# Designing a nanobody against YoeB

The target is the putative mRNA interferase YoeB from Mucilaginibacter.

Target sequence: MEVIYRIIFYKEAQKDIEHWQKSGNKQAIKKISDIVEALQRNPYSKSPGDPEKLKYTDGYSRRIDRKNRITYEINDMAKEVIIFSMRGHYDDK

Starting nanobody, numbered sequentially along the chain: EVQLVESGGGLVQAGGSLRLSCVASGIIRSLKFMAWYRQPPGNERDWVATILIEDTFYADSVKGRFTVSRDNAKNTLYLQMNSLEPEDTATYYCWDFHSSIWGQGTLVTVSS

All structures and binding effects here are model predictions and should not be taken as experimental findings.

## A35I, D55L, F57Y and S100R

Does this mutant gain or lose affinity relative to the starting design, our first reference? It is predicted to lose a great deal, with no reliable pose. In the reference, CDR2 residues D55 and F57 rest on target F9, and F57 also covers target Q14 and I17. Binder A35 and S100 make little contact. No single swap can be blamed.

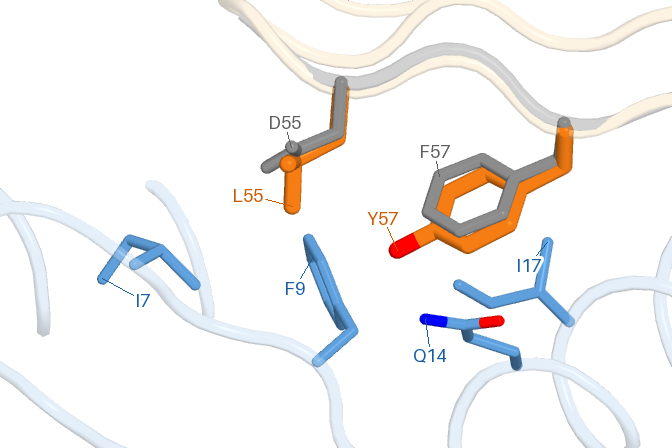
F57Y and D55L, overlaid on the reference pose near target F9, Q14 and I17, with old side chains gray, new ones orange and target residues blue. These views use one predicted model apiece and draw its polar contacts as dashes; only those that persist from model to model count as bonds in the text.

## R29Y, F33M, F57L and F97N

Does the nanobody bind better with these swaps? No, the model rates it far worse and cannot place it confidently. The mutant gives up R29's salt bridge to target E37 and three aromatic rings that lie against the target, so several losses may add up.

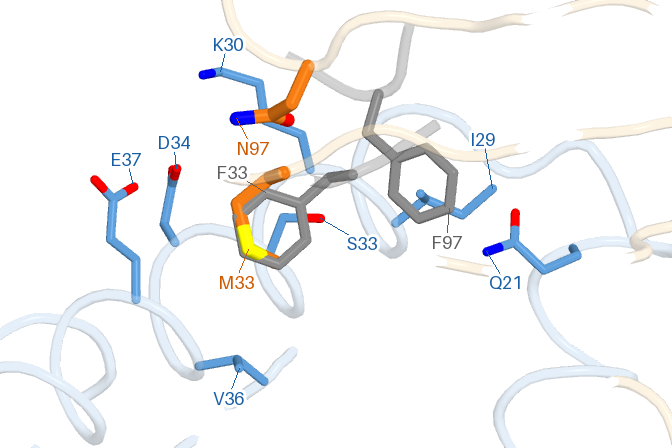
F33M and F97N near target I29, S33, V36 and E37.

## F33I

How does F33I look for binding? Very poor: predicted binding collapses, leaving no dependable pose. In CDR1, F33 lies against target S33, V36 and E37. Isoleucine is also hydrophobic, but its branched shape may fit badly where a flat ring sits well.

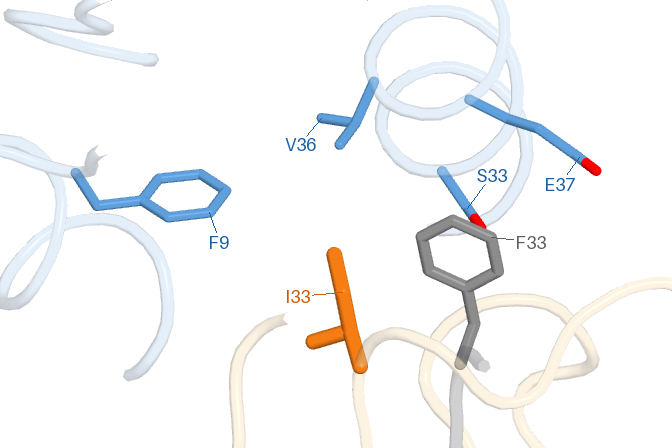
F33I beside target S33, V36 and E37.

## F97Q

If we swap in F97Q, does the nanobody hold on any differently? Yes, it is predicted to hold on far better. In CDR3, F97 packs against target I29 and S33. Glutamine keeps the I29 contact and adds a hydrogen bond to target Q21, suggesting that this partly polar spot prefers a slim amide to a ring. This mutant becomes the reference.

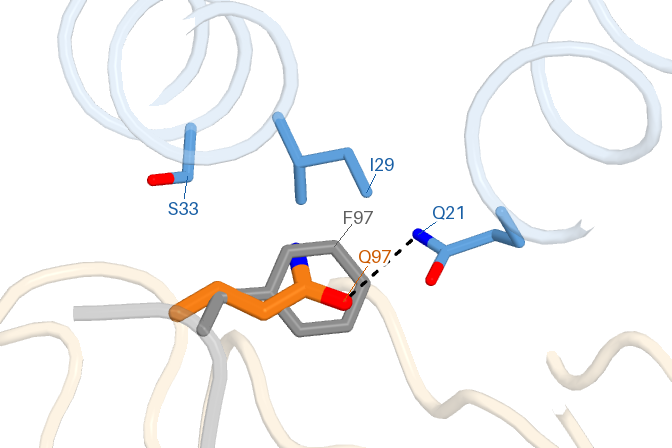
F97Q among target Q21, I29 and S33.

## K32D

Does K32D sacrifice binding strength? No, computed strength is preserved. CDR1's K32 hydrogen-bonds to target Q40, which the shorter aspartate only grazes. Binder R29 gains a salt bridge to target D34, perhaps compensating. The reference stays.

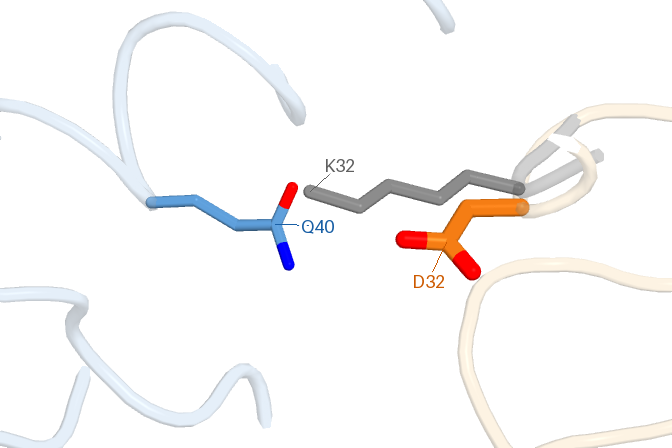
K32D near target Q40.

## L52H, I53D, Q97F and S100G

Would you expect a gain or a loss of affinity here? The prediction is a large loss, with no settled pose. Binder L52 packs on target F9 and I17, and I53 on target I7 and Q40. Polar replacements may suit this mostly hydrophobic patch poorly, but the mutant also undoes the helpful swap at 97.

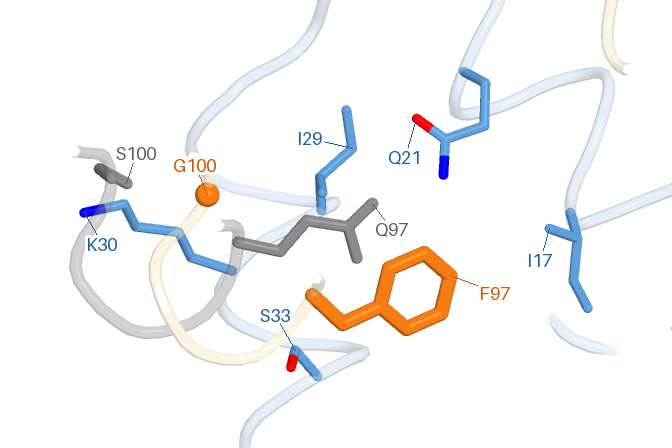
Q97F and S100G near target Q21, I29 and K30.

## L52F, I53D, E54D and Q97F

Is binding better with this combination? No, it is modelled as far worse, again without a trustworthy pose. Binder position 52 stays hydrophobic, and E54 has no steady contact to lose. I53D and Q97F, shared with the previous mutant, are plausible but unproven causes.

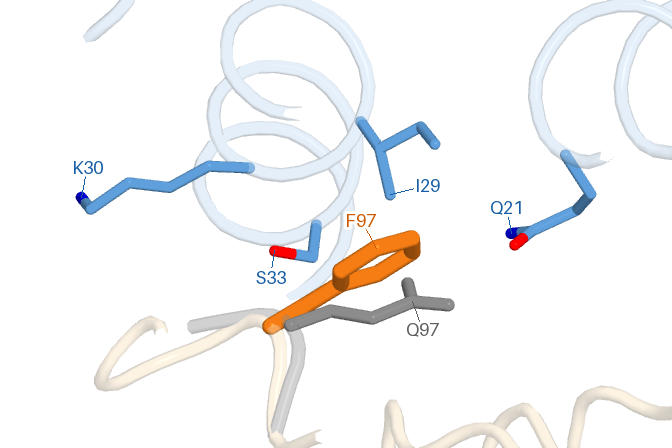
Q97F, overlaid on the reference pose near target Q21, I29 and S33.

## F57Y

What is the outlook for F57Y alone? Poor: predicted binding deteriorates sharply. Tyrosine packs on target Q14 and I17 just as phenylalanine does, and binder I53 even picks up target V36. The contacts do not explain the drop.

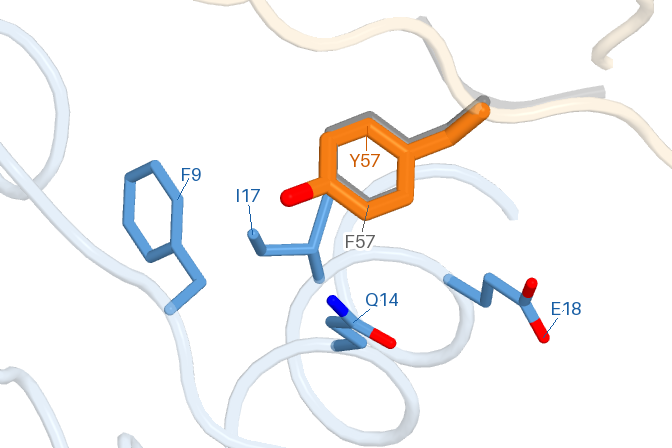
F57Y against target Q14 and I17.

## Q97W

Does Q97W change the nanobody's hold? Yes, the computed hold weakens. Tryptophan spreads over target Q21, I29, I32 and S33 but drops the hydrogen bond to Q21, and binder K63 loses its salt bridge to target E18. Like phenylalanine, it may be too bulky here, despite touching more residues.

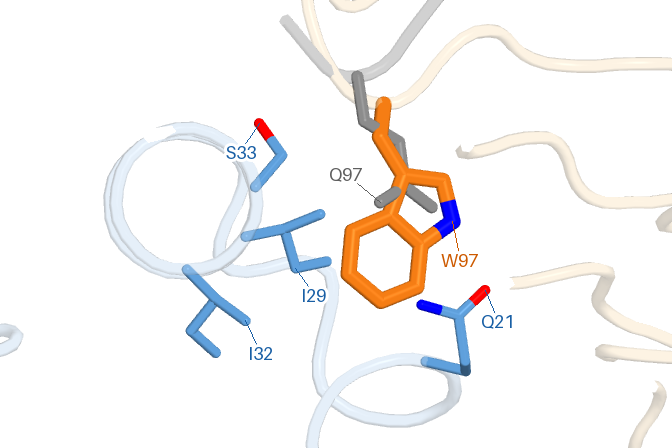
Q97W among target Q21, I29, I32 and S33.

## L52I

Does L52I cost binding strength? No, predicted strength improves. Both isomers pack on target F9 and I17. Binder H98 gains a hydrogen bond to target S33, while Q97 loses its bond to target Q21, so that bond is apparently not essential. Isoleucine may fit the hydrophobic patch more snugly, though the contacts cannot confirm it. L52I joins F97Q in the reference.

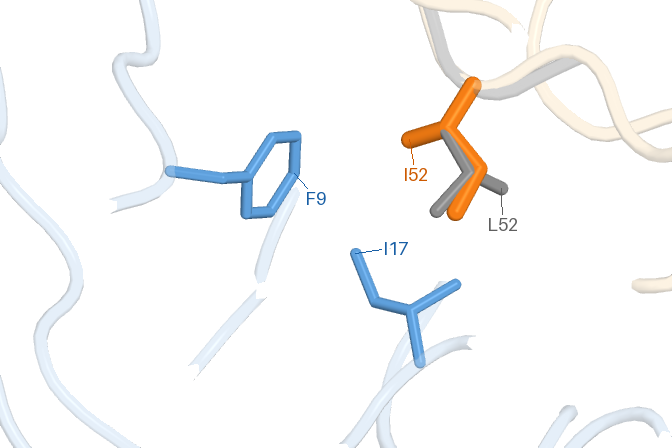
L52I against target F9 and I17.

## T50S, I53P, D55S and F57L

Do these CDR2 swaps raise or lower affinity? The model expects much lower affinity and finds no convincing pose. In the reference, T50 packs against and hydrogen-bonds to target Q21, I53 meets target I7 and Q40, and F57 covers target Q14 and I17. Trimming these side chains may remove too much packing, and proline may also distort the loop.

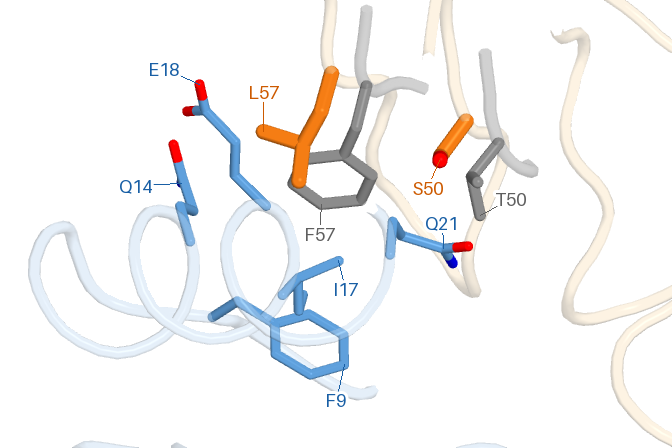
F57L and T50S near target Q14, I17 and Q21.

## F57Y with I52 in place

Does tyrosine give better binding on the current reference? No, it is predicted to be worse. The ring keeps target Q14 and I17 and reaches E18. Binder D60 gains a salt bridge to target K22, but Y37 loses its hydrogen bond to the backbone of target Q21, and W47 leaves target E18. Two losses suggest that the added hydroxyl is hard to accommodate.

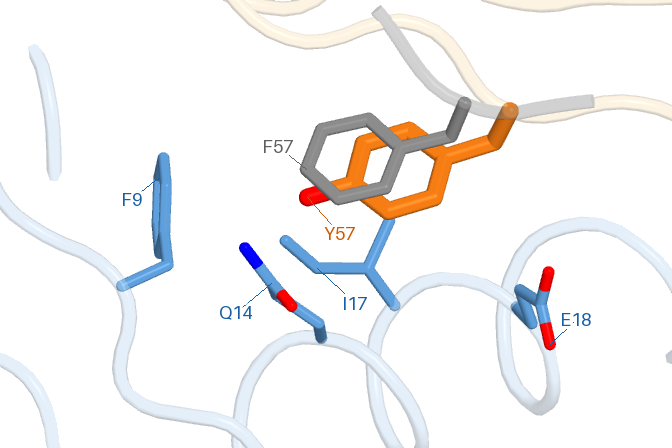
F57Y beside target Q14, I17 and E18.

## F33S

How does F33S look? Unremarkable, with predicted binding about unchanged. Serine trades the ring's packing on target S33, V36 and E37 for a hydrogen bond to E37. Binder Q97 regains its bond to target Q21, while H98 loses its bond to target S33. The ring thus seems dispensable when a small polar group replaces it. The reference keeps F33.

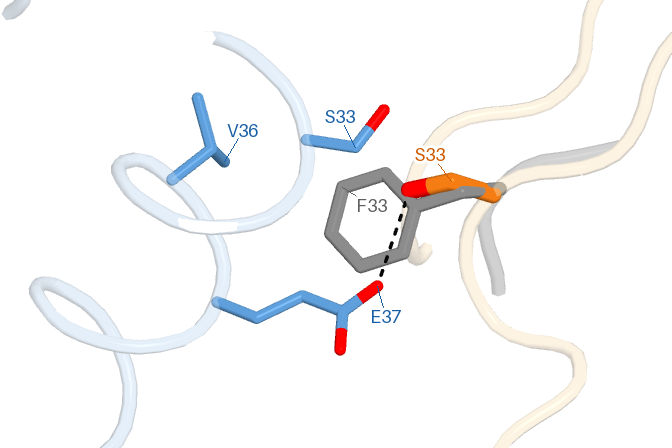
F33S near target S33, V36 and E37.

## K32D with I52 in place

Does the nanobody hold on differently with K32D now? Not really; the prediction is much the same. The hydrogen bond to target Q40 disappears and aspartate finds no lasting partner, so that bond probably contributes little. The swap is not kept.

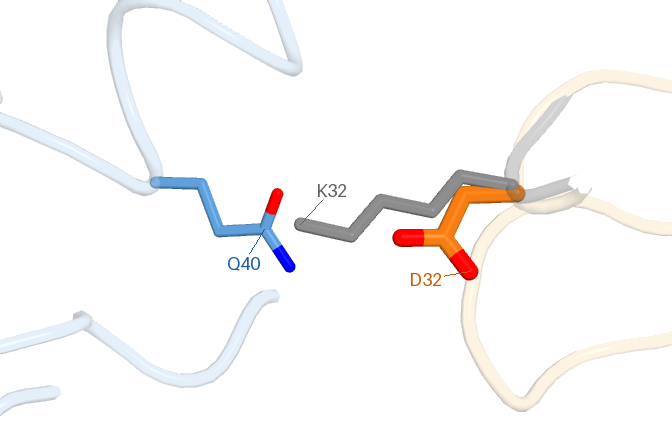
K32D near target Q40.

## S100D

Is any strength sacrificed by S100D? No, modelled strength holds level. CDR3's S100 only brushes target K26 and K30, whereas aspartate forms a salt bridge with K26. The charges match, but shedding water to pair them may cancel the benefit. The reference stays.

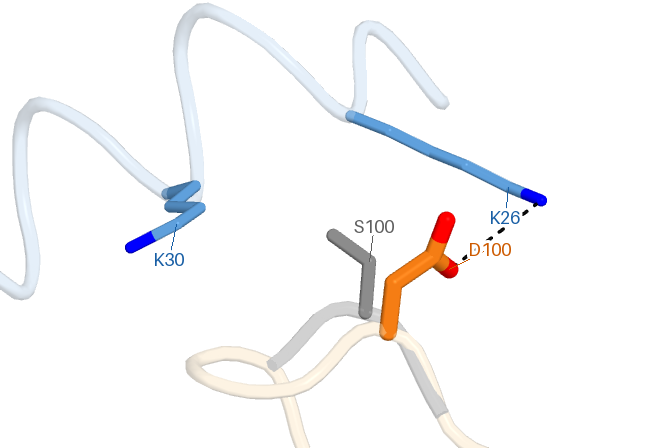
S100D near target K26 and K30.

## F33L

Does F33L gain or lose affinity? It is predicted to lose heavily. Leucine keeps only target S33 of the ring's three partners. Binder H98 loses its contacts with that serine, and I53 leaves target I7. Like isoleucine, leucine seems to offer neither the ring's flat surface nor serine's small size and hydrogen bond.

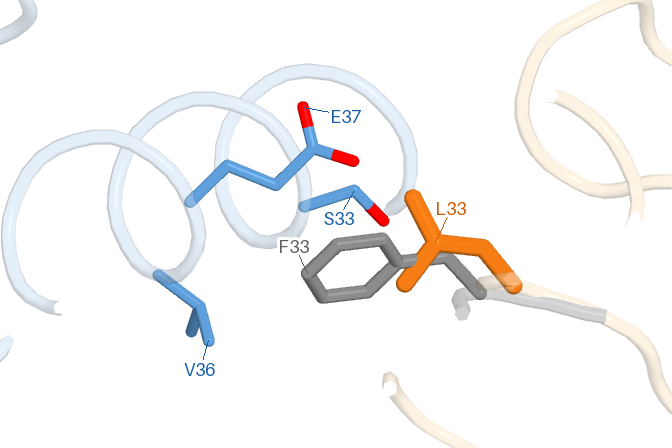
F33L near target S33, V36 and E37.

## K32D, F33S, I53A and S100T

Does the nanobody bind better with these together? Yes, the model rates it better. Binder D32 only skims target E37 and Q40, and binder S33 hydrogen-bonds to target S33. A53 keeps target I7 but releases Q40, and T100 packs on target K30. Binder I52 shifts from target I17 to V36, while Y37 and Q97 gain hydrogen bonds to target Q21.

Smaller side chains may let the loops settle differently. K32D and F33S were each neutral alone and the other two were never isolated, so the credit goes to the set, which becomes the reference.

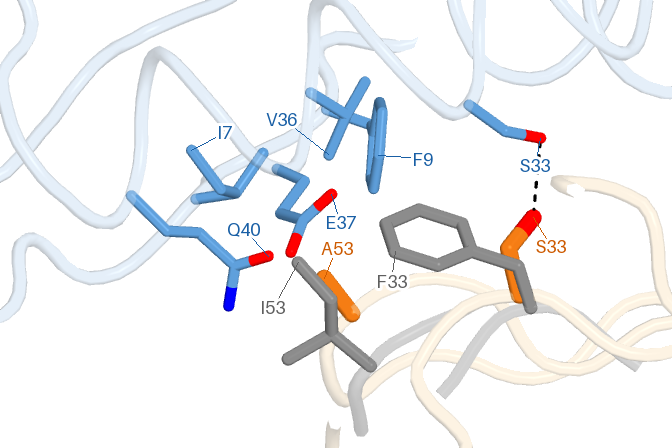
I53A and F33S near target I7, F9, S33, V36 and E37.

## The resulting design

The best design carries K32D, F33S, L52I, I53A, F97Q and S100T. It is predicted to bind far better than the start, with a confidently modelled interface.

Its sequence: EVQLVESGGGLVQAGGSLRLSCVASGIIRSLDSMAWYRQPPGNERDWVATIIAEDTFYADSVKGRFTVSRDNAKNTLYLQMNSLEPEDTATYYCWDQHSTIWGQGTLVTVSS

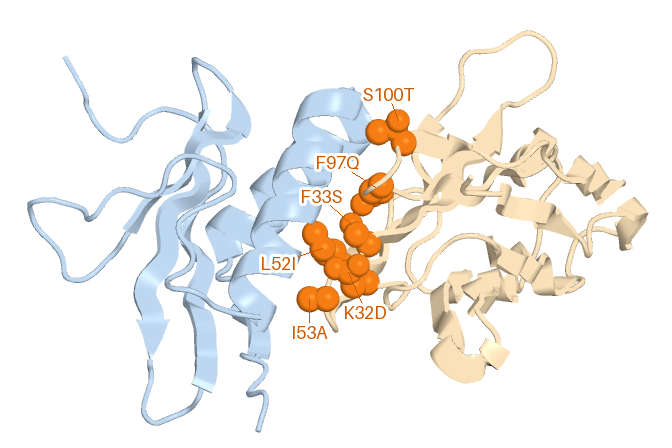
The whole complex, with the target pale blue, the nanobody pale orange and side chains that differ from the start as orange spheres.

## What this target wants

The predictions favor hydrophobic CDR2 side chains over the target's strands and neighboring helices: isoleucine at 52 against target F9 and V36, and phenylalanine at 57 against target Q14 and I17. Alanine at 53 suffices to reach target I7.

Target Q21 draws hydrogen bonds from binder Y37, T50 and Q97, and glutamine at 97 gives the largest predicted gain. Around this center, binder W47 covers target E18, Q21 and K22, W95 covers target K26 and I29, and H98 hydrogen-bonds to target D34. These three were never varied, so their importance is inferred from contacts alone.

At binder position 33, the model accepts phenylalanine or serine. It disfavors isoleucine or leucine there, tyrosine at 57 and bulky aromatics at 97. Aspartate at 53 is suspect, though never tested alone. Adding a negative charge at 32 or 100 does little by itself, even when a salt bridge forms.